The binder covers a patch of strands and loops where acidic and basic side chains surround small nonpolar ones. This surface belongs to a quercetin dioxygenase-like cupin family protein from Actinopolymorpha, and the binder is a 72-residue miniprotein that meets it with two helices. All structures and binding effects described here are computed, not measured.

Target sequence: MSEASTHDVVFGKVTESFGVQPEIAVAAMPDDERLWVEQENGVFFRPLLFNTVVGQWCNLLRVTRSGVVSRHRHPAAVFGYVIRGKWHYYEHDWVAEAGHFVFEPPGEIHTLAVPPDCEDMVTFFNITGAMIYLDEDGHQIGYEDVWTKIELCRAHYEKVGLGADYVDQFIR

Starting binder: SKEEQRENIIRRYKLVYKYNLKLYDEAREIYIQKVEESGGKAAKALEKFEKKMDKNLKDDKKYYLRQLEKLD

Backbone model:
């Protein structure tokens, strides 16, 4: 670009956008129970976005039992918003409750738990990169990324009669 | 491999068991304190809590045994 001033840039026009992926607007809390995909004992997710260009996914996480959900590390930041119920990390002294926003910096090891007086928790999570699941000694015992989550959805939606391609509406 | 998958299921169960015992022990302390503060009136709540936690531990074991059976 030539020496266009800051003044010229600020007053420029934006009239069209090209190459923009389709938007998603859905009722996050589904009416159809079949949309919930089991990932662990009493732990389910409902997909909202699988962004394969970035390696990012958004889902609701629903936990229907008290107890530890997982121990894991995030290579990238995680953002959460609690819709109902509550949960905490064993490594911290705060509790995430309905209406709370949570920012999880990259690199920490977290042991997520739903306390014994809660048996119904739903949280929105935006996750980039991966979930690296760990045992108590730090050995990797599992791994998830946008691709493994899509595969879980395909298997589940085929099994429950929605069809393996049902997840495609959330893939970008 | 199936051997790696089996080992990972076992390690996950051990993790869940160990941390659930810690979680339940911490919660039990709260219930015990309530029993002491109420002069014993809250004893029924403690009993219900302990039964619920015992059931959860059994259900966890059953879940992970089923995951192992699915590999076979």
């Amino acid at each position: 670009m030539s020496e266009a001033s800051t003044h010229d840039v600020v007053f420029g026009k934006v009239t069209e956008s090209f190459g923009v992926q389709p938007e998603i607007a859905v009722a996050a809390m589904p009416d159809d129970e079949r949309l919930w995909v089991e990932q662990e004992n009493g732990v389910f997710f409902r997909p909202l976005l699988f962004n394969t260009v970035v390696g990012q996914w958004c889902n609701l996480l629903r936990v229907t039992r008290s107890g530890v959900v997982s121990r894991h590390r995030h290579p990238a930041a995680v953002f959460g918003y609690v819709i109902r119920g509550k949960w905490h990390y064993y490594e911290h002294d705060w509790v995430a409750e309905a209406g709370h926003f949570v920012f999880e910096p990259p690199g920490e090891i977290h042991t997520l738990a739903v306390p014994p007086d809660c048996e119904d928790m739903v949280t929105f999570f935006n996750i980039t990169g991966a979930m690296i699941y760990l045992d108590e000694d730090g050995h990797q015992i599992g791994y998830e990324d946008v691709w493994t989550k899509i595969e879980l959805c395909r298997a589940h939606y085929e099994k429950v009669g929605l069809g393996a391609d049902y997840v495609d509406q959330f893939i970008r | 491999s199936k051997e790696e998958q089996r080992e990972n299921i076992i390690r996950r169960y051990k993790l869940v068991y160990k941390y659930n015992l810690k979680l339940y022990d911490e919660a039990r302390e709260i219930y015990i304190q309530k029993v002491e503060e109420s002069g014993g009136k809250a004893a029924k709540a403690l009993e219900k809590f302990e039964k619920k936690m015992d059931k959860n531990l059994k259900d966890d074991k059953k879940y992970y045994l089923r995951q192992l059976e699915k590999l076979d």

Each variant changes the parent sequence, meaning the best binder so far, and is compared with it.

Q: On the binder's first helix, Arg12 forms a salt bridge with target Glu40, and Asn20 hydrogen-bonds to the backbone of target Val68. Is R12I/N20D tolerated without loss of predicted affinity?

A: No, predicted affinity falls sharply, and the binder cannot be placed reliably. Isoleucine cannot pair with a carboxylate, and aspartate lacks asparagine's hydrogen-bond donor, so either change could be responsible.

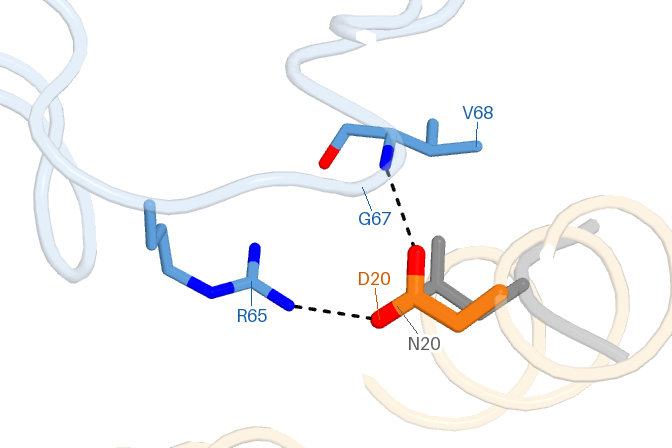
N20D beside target Arg65, Gly67 and Val68, with the old side chain gray, the new one orange and target residues blue. The close-ups each come from a single predicted structure, whose polar contacts are dashed; only those that persist from model to model count as bonds in the text.

Q: Binder Asn8 rests on target Ile141. Tyr63, on the second helix, lies against target Glu40 and Asn41 and hydrogen-bonds to the latter's backbone. What does N8L/Y63L do to predicted affinity?

A: It lowers it greatly, leaving no trustworthy model of the complex. Leucine offers neither tyrosine's broad ring nor its hydroxyl, a plausible cost, although the change at 8 may contribute.

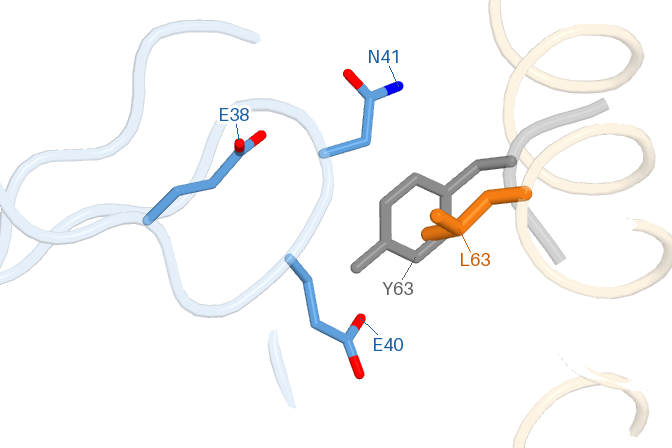
Y63L near target Glu38, Glu40 and Asn41.

Q: Binder Arg12 and Tyr64 both engage target Glu40, while Asp60 hydrogen-bonds to target Asn41 and pairs with target Arg65. Is R12L/D60F/Y64N a predicted help, a hindrance, or neither?

A: A major hindrance, with no dependable binding position. Replacing two partners of Glu40 and putting a greasy ring among polar groups probably disrupts this whole region.

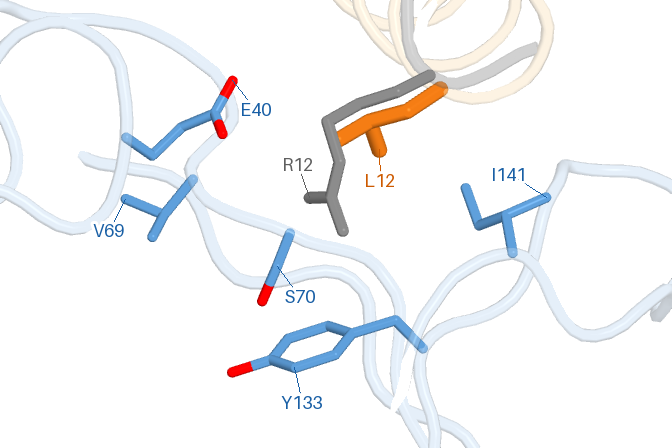
R12L, overlaid on the parent's pose, near target Glu40, Val69 and Ile141.

Q: Binder Tyr19 sits against target Val68, Tyr90 and Thr111 and hydrogen-bonds to Arg71. Binder Asn56 hydrogen-bonds to target Arg65 and Ser66. Is Y19D/N56D predicted to bind worse than the parent sequence?

A: Yes, far worse, and its placement is uncertain. A short, charged aspartate seems a poor substitute for a well-packed ring, but the two changes cannot be separated.

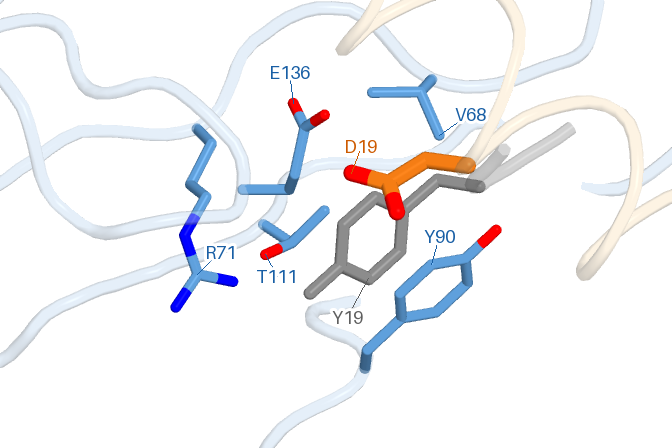
Y19D among target Val68, Arg71, Tyr90 and Thr111.

Q: Binder Leu23 touches target Gly67 and Pro116, and Asp60 still engages target Asn41 and Arg65. What would you expect from L23E/D60N?

A: Expect roughly unchanged binding. Glu23 stays against Pro116 and hydrogen-bonds to target Tyr90, while Asn60 keeps the Asn41 bond without the salt bridge. Binder Phe49 and Met53 lose touch with Pro116, so gains and losses may cancel. The starting binder remains the parent.

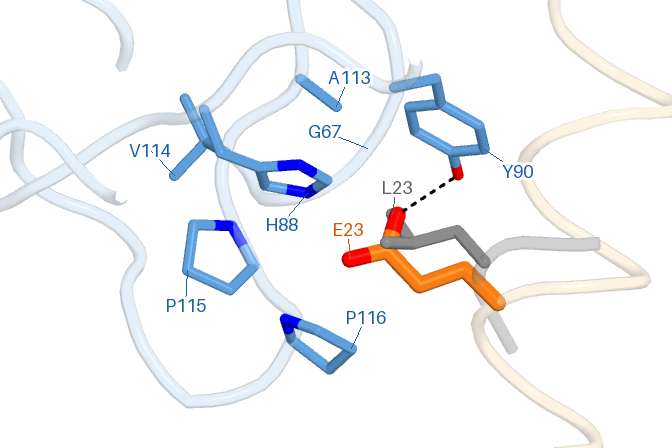
L23E near target Gly67, Tyr90 and Pro116.

Q: Binder Asn20 bonds to the backbone of target Val68, Glu26 grazes target Tyr90, and Met53 leans on target Pro116. Does N20L/E26N/M53F bind less well in the prediction?

A: Yes, much less well, and no convincing complex emerges. Leucine's side chain cannot make the backbone hydrogen bond, and phenylalanine might crowd the proline, though no single change is isolated.

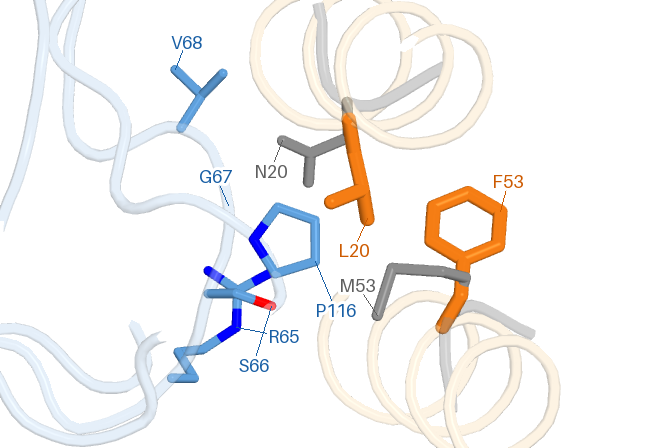
N20L and M53F near target Ser66, Gly67, Val68 and Pro116.

Q: Return to binder Arg12, paired with target Glu40, and Asn20, bonded to the backbone of target Val68. Is R12K/N20S tolerated without loss of predicted affinity?

A: Yes, and predicted affinity even improves. Lys12 keeps the salt bridge and also touches target Ser70 and Ile141, while Ser20 preserves the backbone bond. Binder Tyr24 now reaches target Ser66 and Gly67, although Tyr19 loses its bond to target Arg71. The smaller side chains may allow a closer fit with the same chemistry. Both changes enter the parent sequence.

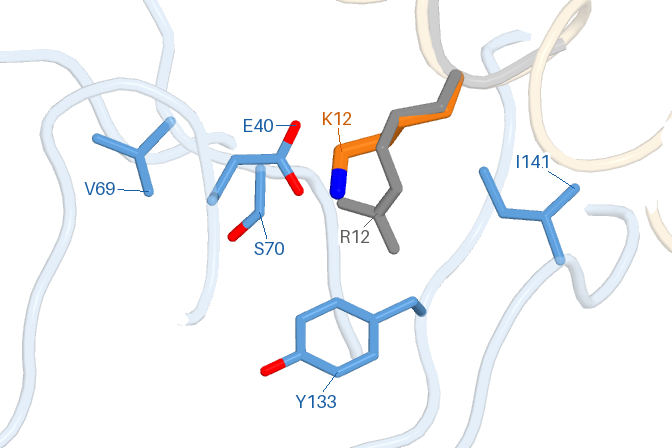
R12K near target Glu40, Ser70 and Ile141.

Q: Binder Asp60 retains its hydrogen bond to target Asn41 and its salt bridge with Arg65. What does D60N alone do to predicted affinity?

A: It raises it, and is carried forward. Asn60 keeps only the hydrogen bond, while binder Tyr24 adds contacts with target Ser66 and binder Asn56 bonds to target Glu119. The salt bridge is evidently dispensable, and removing a negative charge may suit this acid-rich surface. L23E may have masked the benefit earlier, though the parent was different then.

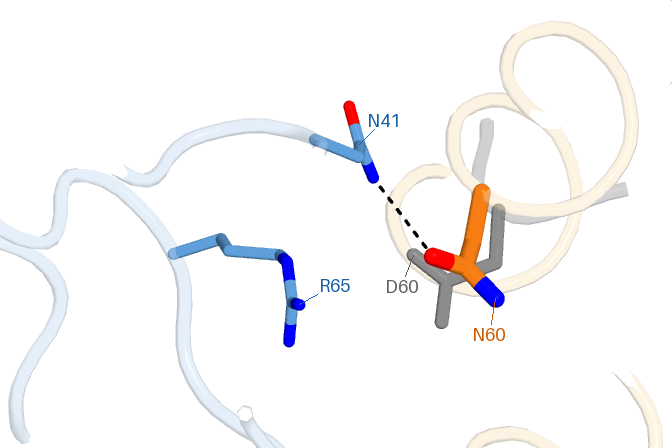
D60N beside target Asn41 and Arg65.

Q: Binder Arg11 pairs with target Asp135 and touches Ile141. Binder Leu15 contacts target Arg71 and Glu136, and binder Tyr19 lies against target Val68, Tyr90, Thr111 and Glu136. What is the computed verdict on R11I/L15E/Y19Q?

A: A severe hindrance, with no reliable docking. The variant removes a salt bridge and two packing side chains from successive helical turns, and brings an acid near Glu136. Any of these could hurt.

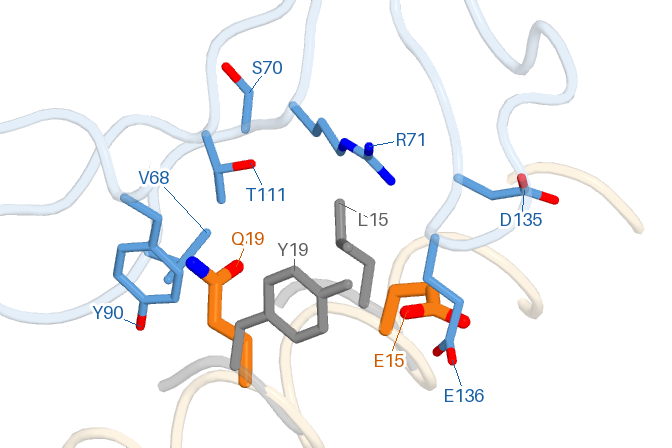
Y19Q and L15E, overlaid on the parent's pose, near target Val68, Arg71, Tyr90 and Glu136.

Q: Binder Asn8 touches target Ile141, Ser20 bonds to the backbone of target Val68, and Leu23 meets target Gly67 and Pro116. Is N8M/S20L/L23D predicted to be worse than the parent sequence?

A: Yes, by a wide margin. Met8 still touches Ile141, and Asp23 contacts Pro116 and hydrogen-bonds to target Tyr90. Leu20, however, only brushes target Ser66 and Gly67, and binder Tyr24 loses contacts with Ser66. The missing backbone bond at 20 is a likely contributor.

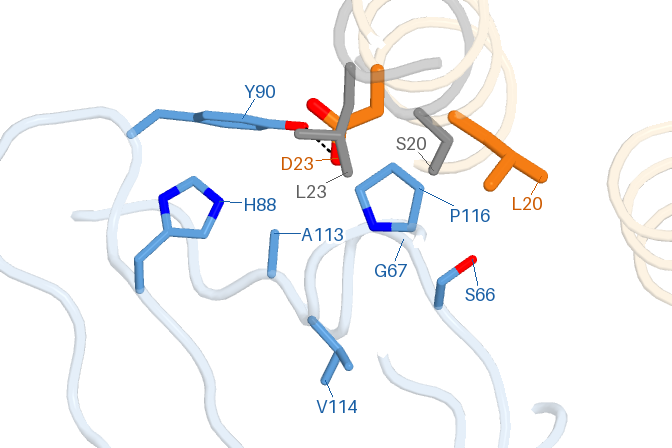
L23D and S20L near target Ser66, Gly67, Tyr90 and Pro116.

Q: Binder Val16 skims target Arg65, Val68 and Val69. Binder Lys52 rests on target Glu119, and Tyr63 on target Glu40 and Asn41. What would you expect from V16I/K52Q/Y63W?

A: Expect stronger binding. Trp63 keeps both contacts and extends to target Glu38, adding a hydrogen bond. Gln52 hydrogen-bonds to Glu119, while Ile16 remains peripheral. Wider coverage and new bonds to two acids could explain the gain, but the credit belongs to the set, and all three join the parent sequence.

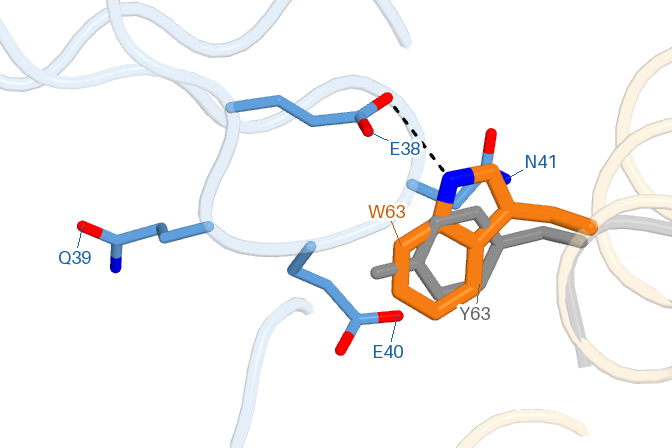
Y63W beside target Glu38, Glu40 and Asn41.

Q: Binder Ala27 sits against target Pro116, and Gln52 hydrogen-bonds to target Glu119. Is A27I/Q52Y modelled to bind less well?

A: Yes, far less well. Ile27 still touches Pro116, and Tyr52 contacts it too while bonding to target Ser66 and Glu119. Yet binder Leu23 and Met53 both lose Pro116, suggesting that the added bulk displaces the existing packing.

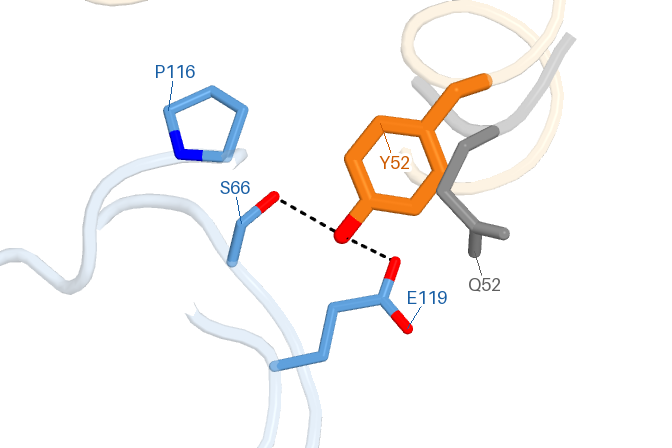
Q52Y near target Ser66, Pro116 and Glu119.

Q: Binder Leu23 lies across target Gly67 and Pro116. Is L23K tolerated without loss of predicted affinity?

A: No, the predicted loss is large. Lys23 gives up both contacts and rests on target Tyr90 instead. Leaving the proline, or bringing positive charge here, may be the cost. Glutamate, tolerated alongside D60N, kept the proline contact and bonded to Tyr90.

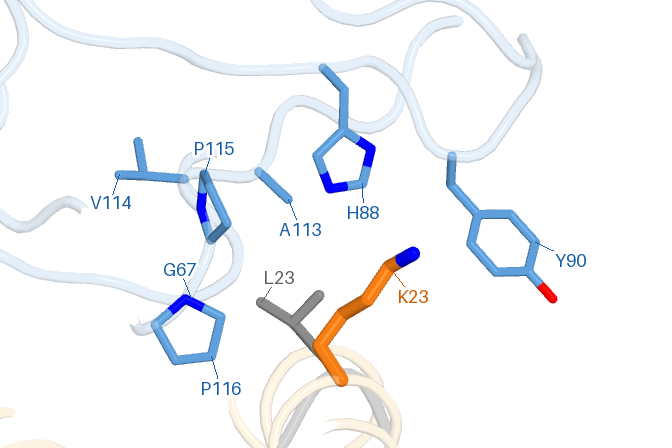
L23K near target Gly67, Tyr90 and Pro116.

Q: Binder Lys14 has no lasting contact with the target, and Asp59 only just reaches target Asn41. What does K14R/D59E do to predicted affinity?

A: Nothing meaningful, so the parent sequence stands. Arg14 and Glu59 stay just as remote, and keeping the same charges at the margins presumably disturbs little.

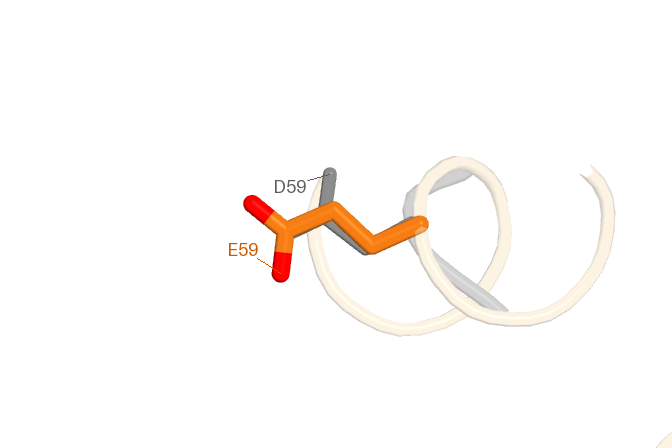
D59E, with no target residue close enough to draw.

Q: Binder Ser20 hydrogen-bonds to the backbone of target Val68. Is S20M a predicted help, a hindrance, or neither?

A: A large hindrance. Met20 loses the bond and merely skirts target residues 65 to 68, while binder Tyr19 loses its backbone bond to target Tyr90. This single change suggests that position 20 needs a compact hydrogen-bond donor, consistent with the earlier aspartate and leucine variants.

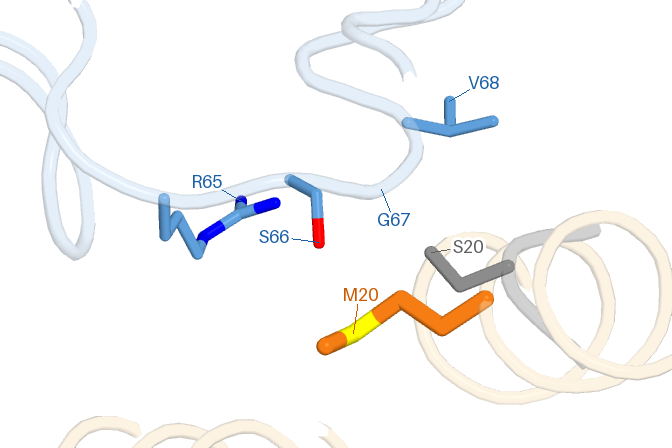
S20M near target Arg65, Ser66, Gly67 and Val68.

Q: Binder Arg11 forms a salt bridge with target Asp135 and touches Ile141. Is R11K predicted to be worse than the parent sequence?

A: No, they are comparable, and Arg11 is kept. Lys11 maintains both interactions, and binder Tyr19 gains a hydrogen bond to target Glu136. Either long, basic side chain appears to serve.

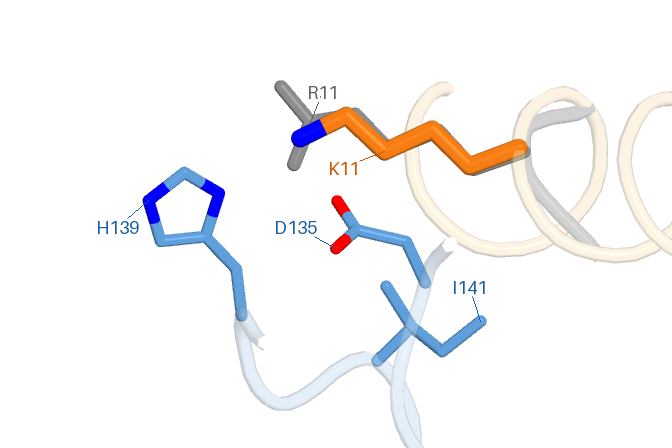
R11K near target Asp135, His139 and Ile141.

The best design carries R12K/V16I/N20S/K52Q/D60N/Y63W. It is predicted to bind far better than the starting binder, with a confidently modelled interface.

Final binder: SKEEQRENIIRKYKLIYKYSLKLYDEAREIYIQKVEESGGKAAKALEKFEKQMDKNLKDNKKWYLRQLEKLD

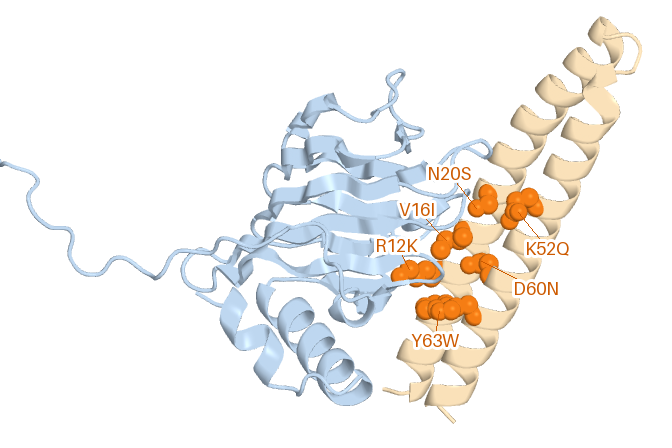
The whole final complex, with the target pale blue, the binder pale orange and side chains that differ from the start as orange spheres.

The predictions favor basic side chains at binder positions 11 and 12, facing target Asp135 and Glu40, and a small donor such as serine at 20 for the backbone of target Val68. They favor Leu23 against target Pro116, which binder Tyr24, Ala27, Phe49 and Met53 also surround. Leu15 and Tyr19 supply further packing, though they were only changed alongside other positions.

On the second helix, the models prefer neutral asparagine at 60 for target Asn41. They also favor, as a set with Ile16, glutamine at 52 for target Glu119 and tryptophan at 63 across target Glu38, Glu40 and Asn41, with binder Tyr64 still bonded to Glu40. They argue against long nonpolar side chains at 20, lysine at 23, extra bulk at 27 and 52 together, and combinations that replace the partners of the target's acids with hydrophobic residues.